User: How does this antibody Fv sit on its target, the carrier domain of the polyketide synthase GfsA from Streptomyces halstedii?

Starting design: VH: QVQLVQSGAEVKKPGASVKVSCKASGYNFTSRRINWVRQAPGQGLEWMGDISPRSGIAQYDKKFQGRVTMTRDTSISTAYMELSRLRSDDTAVYYCARIFGRGTTVKILYVWGQGTTVTVSS VL: DIQMTQSPSFLSASVGDRVTITCRASQGIKNFLAWYQQKPEKAPKRLIYAADILSSGVPSRFSGSGSGTEFTLTISSLQPEDFATYYCQQSASSLLTFGQGTKLEIK

Target: QELLDFVCEHTAAVLGHSGAGMVDPGRGFLEAGVDSLAAVELRNRIGGVLGIRLSATLVFDYPSPVLLAGHIGEQL

This is the structural model for those sequences.
């Protein structure tokens, strides 16, 4: 849950939303409007905060906040 | 629910020691560092140090070096902070707080304990 | 050590006001800056991290900005529950430091 909140917080930031509550955790990033530039920004911000390396294809490999949070949880 | 539950209030005399406990639940205790922060009455937050529950290795702010010891017992998911040679200006609320991220690079104090009041008076 | 200086130390404002609190670092810290809110007799509550990321459950009237050495916390329309003390905290170093705090009082 902490990781899901974290992913949604960053997703809202890259989309310019006012907060994590604007992000549907089950909705695909591409469907929600995360384009290729936003996807790179999302990867870089999350990796920078957590201090972990993340795949260049992160958003495609784990295409929703729920799936990405699950992946990050396994790395930690 | 992720929680940090601290031991109860303590009253101590100058020269004594105090050991505050911080019991973690709702997550893998060894996965995140535990920080200790204190706040004297009417004053701001003061970071004291942190500990890796996995390794048991701690680091301390130099103000407390030599007087503070941070330890943990992984079998009961509990971190400890012991402050020795207490002085009246050690009177404060002592908080434990767990970071969010894994590492040594970014420390967001994400989950806080309820605080433990330590009063040092003669 | 990285020193954090907040201004102002005290701020008096009315409900509905826009409030800005500033935090300055003694050296560059990129965006590794968090803001906390603390009410009397309570543990601090995280508001913002990474300079501008709003924590879940925090009202959208709170926002953060800045990078390097200068950072701001803004409350766009002050509410009665926002009267509290606010702290910035750098996380660029393994040795954390807080600003001295800004007490926000009702006018």
């Amino acid at each position: 849950q902490e990781l899901l909140d974290f992913v949604c917080e960053h997703t809202a930031a890259v989309l310019g939303h006012s907060g994590a509550g604007m992000v549907d955790p089950g909705r695909g990033f591409l469907e929600a409007g995360v384009d290729s530039l936003a996807a790179v920004e999302l990867r870089n911000r999350i990796g920078g905060v957590l201090g972990i390396r993340l795949s260049a294809t992160l958003v495609f490999d784990y295409p929703s906040p729920v799936l990405l949070a699950g992946h990050i949880g396994e790395q930690l | 629910q992720v929680q940090l539950v601290q031991s109860g209030a303590e009253v101590k005399k100058p020269g004594a020691s105090v050991k505050v406990s911080c019991k973690a639940s709702g997550y893998n205790f060894t996965s995140r560092r535990i920080n200790w922060v204190r706040q004297a009455p009417g004053q701001g937050l003061e970071w004291m140090g942190d500990i890796s529950p996995r390794s048991g290795i701690a680091q301390y702010d130099k103000k407390f070096q030599g007087r503070v010891t941070m330890t943990r017992d992984t079998s009961i998911s509990t971190a400890y902070m012991e402050l020795s040679r207490l002085r009246s200006d050690d009177t404060a609320v002592y908080y434990c707080a767990r970071i969010f991220g894994r590492g040594t690079t970014v420390k967001i104090l994400y989950v806080w304990g309820q605080g433990t009041t330590v009063t040092v008076s003669s | 050590d990285i020193q954090m200086t907040q201004s102002p130390s005290f701020l008096s404002a009315s409900v509905g006001d826009r409030v800005t609190i500033t935090c300055r670092a003694s050296q560059g810290i990129k965006n590794f800056l968090a803001w906390y809110q603390q009410k009397p007799e309570k543990a601090p509550k995280r508001l913002i991290y990474a300079a501008d990321i709003l924590s879940s459950g925090v009202p959208s009237r709170f926002s953060g900005s800045g990078s390097g050495t200068e950072f701001t916390l803004t409350i766009s329309s002050l509410q009665p529950e926002d009267f509290a003390t606010y702290y910035c905290q750098q996380s660029a170093s393994s040795l954390l430091t807080f600003g001295q705090g800004t007490k926000l009082e009702i006018k």

Expert: The structures and outcomes here are a model's predictions, plausible but untested. Numbering is sequential along each chain; binder residues carry VH or VL, and the rest are the target's.

CDR-H3 covers a hydrophobic patch formed by L3, F6, V49 and L50, with VH R98 forming a salt bridge to E2. VL Y49 and CDR-L2 lie against the helix bearing E9 and H10, while VL D52 pairs with R45.

User: VH Y110, in CDR-H3, rests against E2. What does Y110N do?

Expert: It scores level with the starting design, which remains the incumbent. The asparagine hydrogen-bonds to E2, perhaps an even trade for the ring's contact.

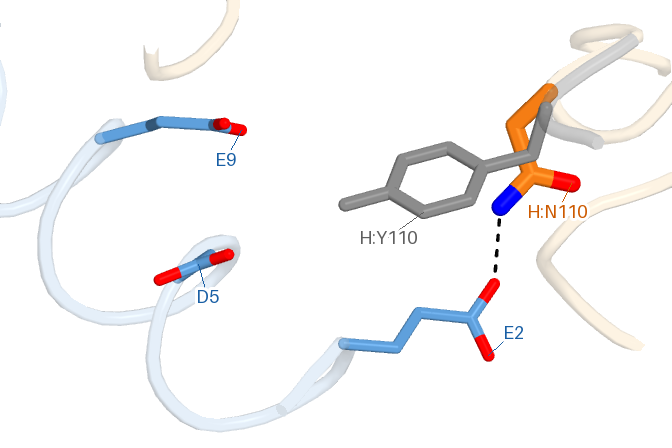
VH Y110N beside E2, D5 and E9, with the old side chain gray, the new one orange and target residues blue. Each close-up shows one of several predicted models, with close polar atoms joined by dashes; the text goes by what most predictions agree on, which may be fewer bonds.

User: VH F100, in the same loop, touches E2, L3, F6 and L50. How about F100L?

Expert: This variant scores above the incumbent and replaces it. Leucine keeps F6 and L50, while hydrogen bonds appear from VH Y110 to E9 and from VH R102 to the Q75 backbone. A smaller hydrophobic side chain may let the loop settle better.

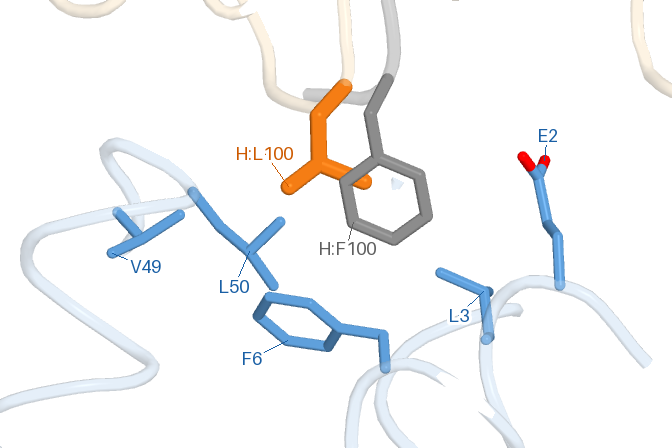
VH F100L with target E2, L3, F6, V49 and L50.

User: VH S31, in CDR-H1, grazes L76. And S31M?

Expert: It scores slightly below the incumbent. Methionine still only brushes L76, and hydrogen bonds are lost elsewhere, including the backbone link between VH R102 and L50. The extra length seems to bury little.

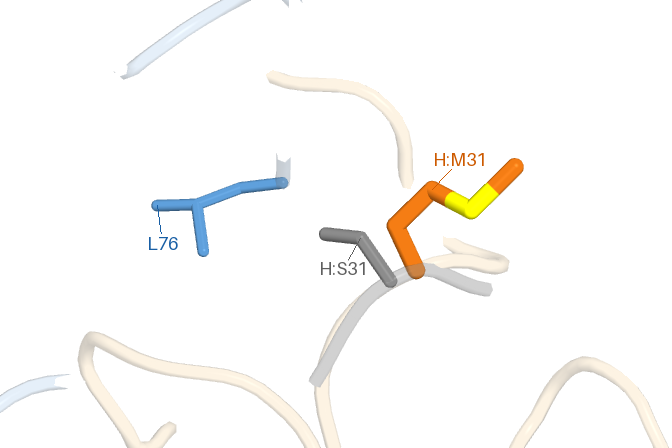
VH S31M near target L76.

User: VH Y110 now hydrogen-bonds to E9. What happens with Y110F?

Expert: The swap scores slightly above the incumbent and is kept. Without its hydroxyl, the ring lies against F6, and VH L100 also reaches E2 and L3. A closer nonpolar cluster probably outweighs the lost hydrogen bond.

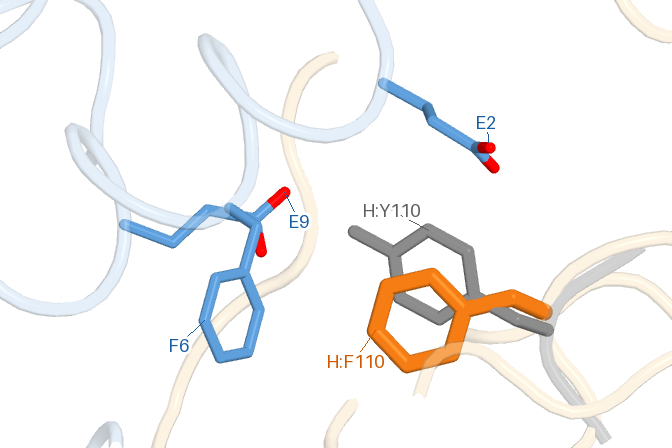
VH Y110F with target E2, F6 and E9.

User: VH R54, in CDR-H2, has no lasting contact with the target. What about R54Y?

Expert: The result is about even, so arginine stays. Tyrosine finds no steady partner either, which likely explains the tie.

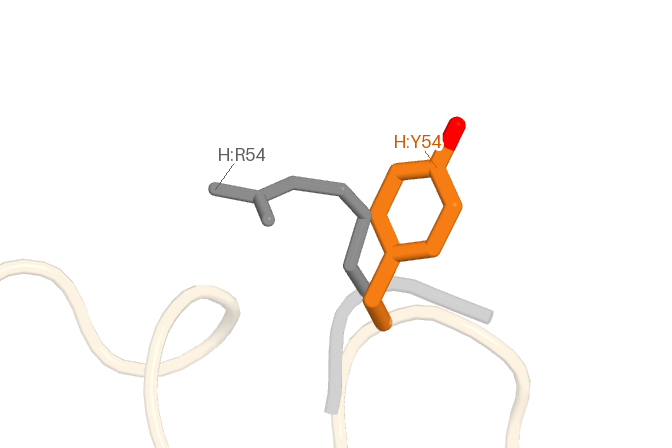
VH R54Y, with no target residue near enough to draw.

User: VH R98, in CDR-H3, has that salt bridge to E2. How does R98V fare?

Expert: It scores below the incumbent. Valine makes no stable contact, and the backbone bond from VH R102 to L50 also goes. A new salt bridge between VL R46 and E9 apparently cannot make up for losing the charge pair at E2.

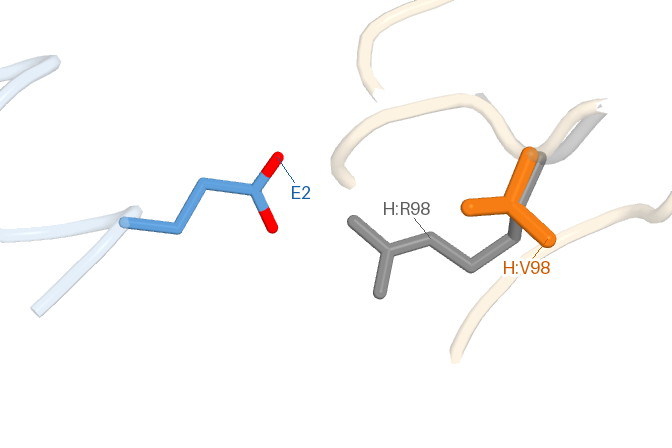
VH R98V beside target E2.

User: VH G103, also in CDR-H3, lightly touches L50. What does G103L give?

Expert: A variant that scores below the incumbent. Leucine reaches G51, but VH R102 loses its backbone bond to L50. Glycine's small size and flexibility may be what let the main chains approach closely.

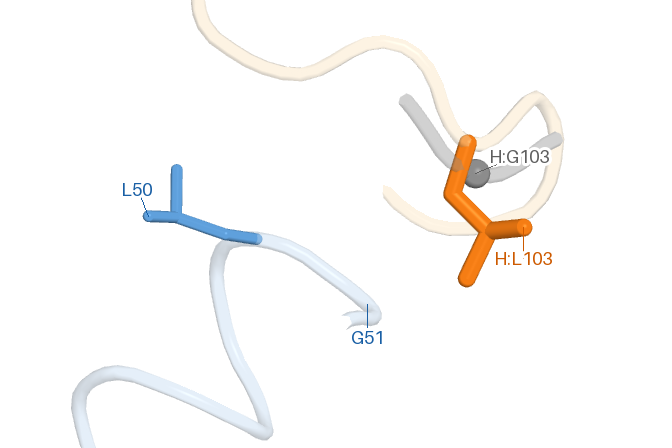
VH G103L with target L50 and G51.

User: VH S52, in CDR-H2, makes no steady contact. What about S52D?

Expert: It roughly ties, and the incumbent stands. Aspartate also stays clear of the target, so its charge presumably has little to act on.

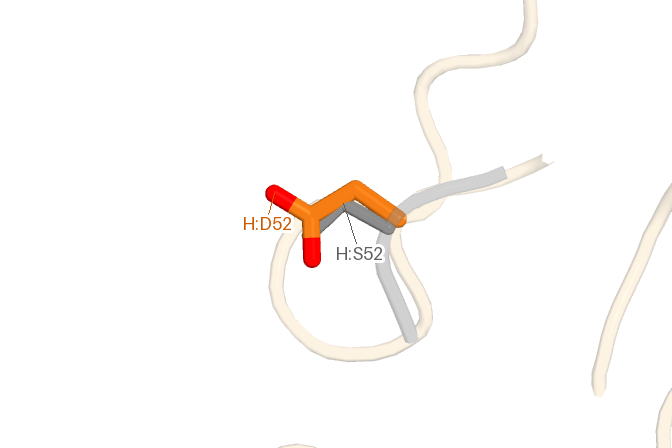
VH S52D, with no target residue in drawing range.

User: VL N31, in CDR-L1, just brushes R45. How does N31Y do?

Expert: It scores above the incumbent and is carried forward. Tyrosine lies against R45, with no contacts changing elsewhere. An aromatic ring offers a broad face to arginine's long, flat-tipped side chain, which may account for the gain.

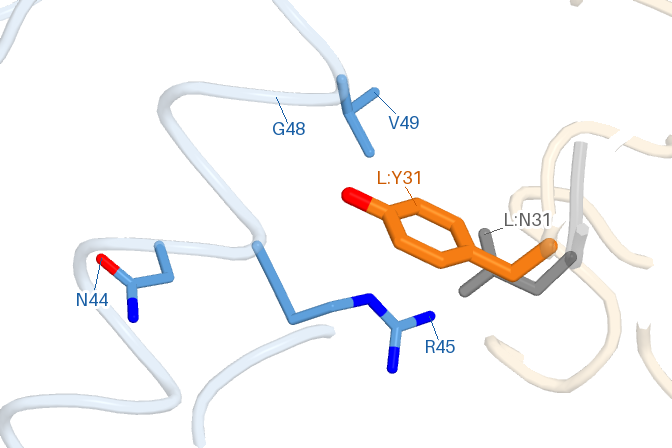
VL N31Y with target N44, R45, G48 and V49.

User: VH R54 still has no regular partner on the target. What if R54D reverses its charge?

Expert: There is no real change, and the swap is dropped. Aspartate, like arginine and tyrosine, makes no lasting contact. The backbone bond from VH R102 to L50 disappears here too, so losing it does not always carry a penalty.

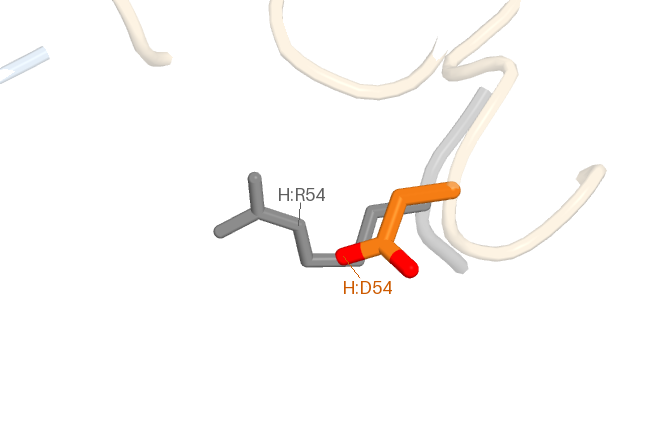
VH R54D, with no target residue close enough to show.

User: VL S55, in CDR-L2, grazes E9. And S55K?

Expert: That scores slightly below the incumbent. Lysine forms a salt bridge with E9, but VH L100 leaves L3, VH F110 leaves F6, and VL Y49 loses its hydrogen bond to H10. The new charge pair seems to come at the expense of the surrounding fit.

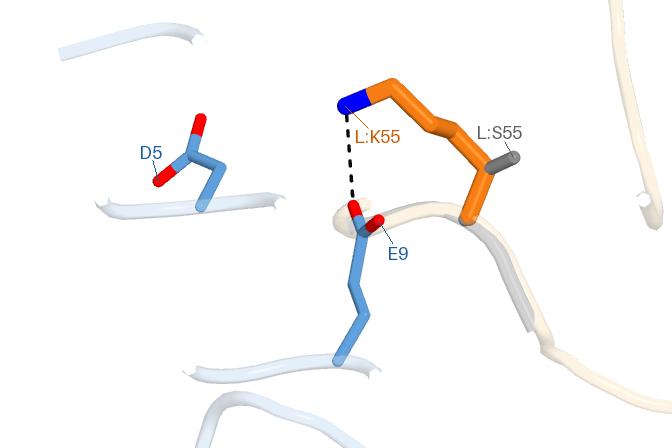
VL S55K beside target D5 and E9.

User: VH F110 sits against F6. What does F110L do?

Expert: The variant scores below the incumbent. Leucine touches E2 instead of F6, and VL S56 slips off D5. Of the residues tried here, only phenylalanine settles against F6, which suggests that a nonpolar ring fits best.

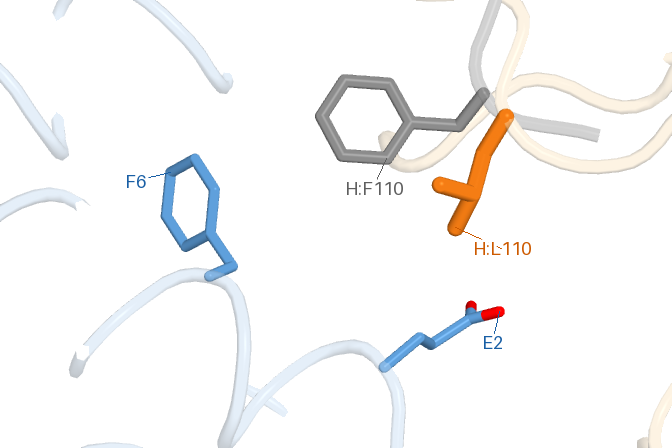
VH F110L with target E2 and F6.

User: VL A92, in CDR-L3, has no stable hold on the target. How about A92N?

Expert: Scoring slightly above the incumbent, it takes over. Asparagine makes no steady contact either, and the contacts do not explain the gain.

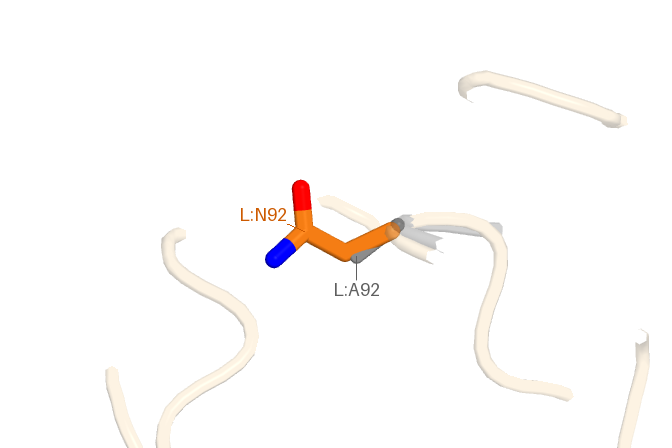
VL A92N, with no target residue near enough to appear.

User: VH V106, in CDR-H3, leans on V49. What happens with V106A?

Expert: The two score about alike, so valine stays. Alanine still reaches V49, suggesting that a small nonpolar group is enough.

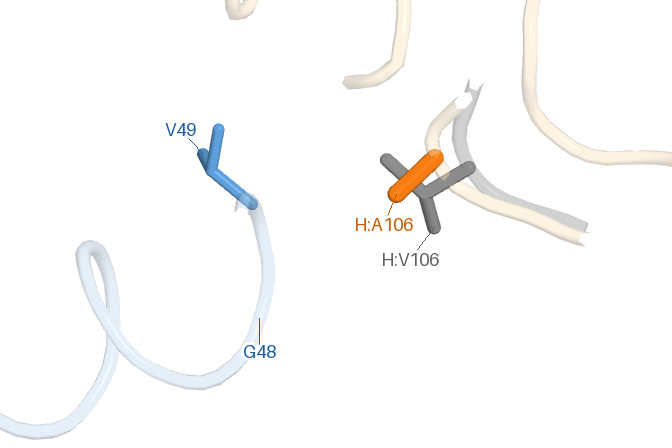
VH V106A with target G48 and V49.

User: Its neighbor VH T105 makes no consistent contact. What about T105K?

Expert: It comes out level and is not kept. Lysine finds no target partner, so this side chain probably contributes little to the interface.

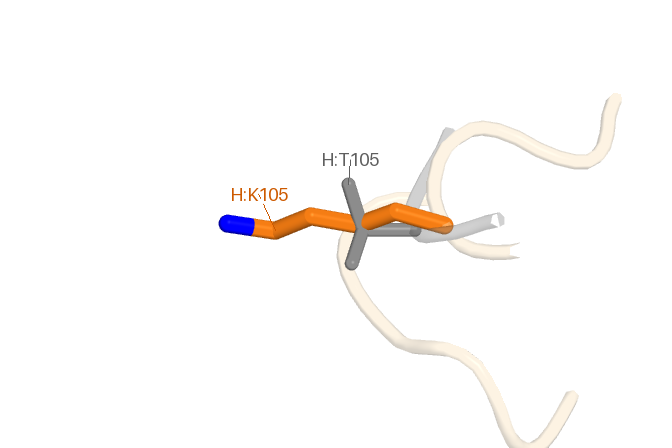
VH T105K, with no target residue within drawing distance.

User: VL Y31 lies against R45. What does changing it back with Y31N do?

Expert: It scores about the same as the incumbent, which keeps its tyrosine. Asparagine again only skims R45, but VL I53 now touches that arginine and may compensate. The background also differs by VL A92N. Either way, the tie casts doubt on how much the tyrosine is needed.

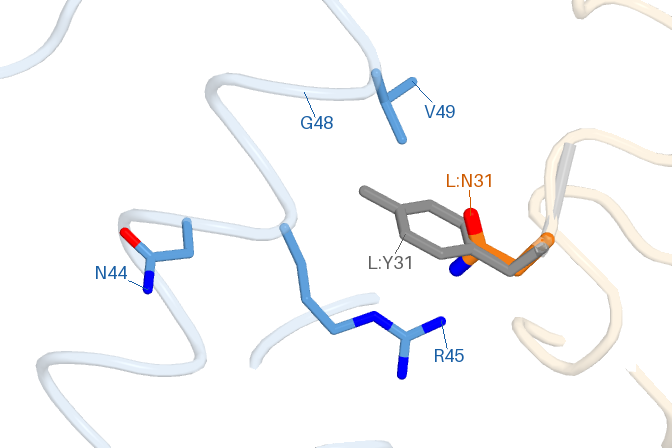
VL Y31N with target N44, R45, G48 and V49.

User: Which design is best overall?

Expert: The one carrying VH F100L, VH Y110F, VL N31Y and VL A92N. It scores far above the start, and its interface is predicted with moderate confidence.

Final design: VH: QVQLVQSGAEVKKPGASVKVSCKASGYNFTSRRINWVRQAPGQGLEWMGDISPRSGIAQYDKKFQGRVTMTRDTSISTAYMELSRLRSDDTAVYYCARILGRGTTVKILFVWGQGTTVTVSS VL: DIQMTQSPSFLSASVGDRVTITCRASQGIKYFLAWYQQKPEKAPKRLIYAADILSSGVPSRFSGSGSGTEFTLTISSLQPEDFATYYCQQSNSSLLTFGQGTKLEIK

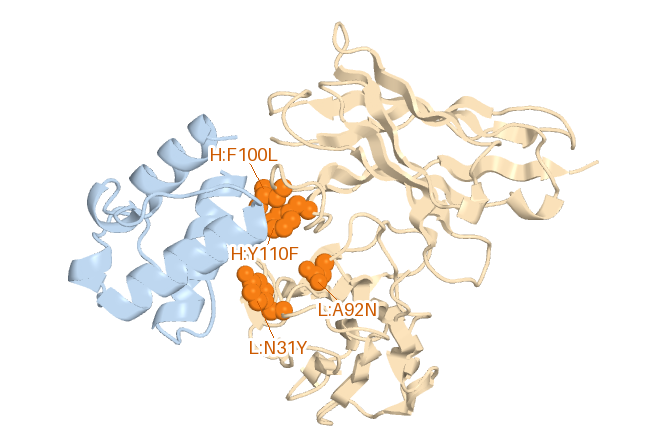
The final complex, with the target pale blue, the binder pale orange and side chains that differ from the start as orange spheres.

User: What does this target want from a binder?

Expert: The predictions favor well-fitted nonpolar side chains over L3, F6 and L50, with leucine at VH 100 and phenylalanine at VH 110. Valine or alanine at VH 106 serves for V49. They also favor a positive charge facing E2, supplied by VH R98 and joined in the final model by VH R32, and glycine at VH 103, where the loop's backbone hydrogen-bonds to that of L50.

VL Y49 hydrogen-bonds to E9 and H10, supported by VL I53 and VL S56, and VL D52 pairs with R45, though no swap tests these positions. Tyrosine at VL 31 suits R45 but may be dispensable, and asparagine at VL 92 is mildly favored for no evident reason.

The predictions argue against removing the charge at VH 98, adding bulk at VH 103 or trading the VH 110 ring for leucine, and more mildly against lysine at VL 55 or methionine at VH 31. The swaps tried at VH 52, 54 and 105, which make no steady contact, offer no advantage.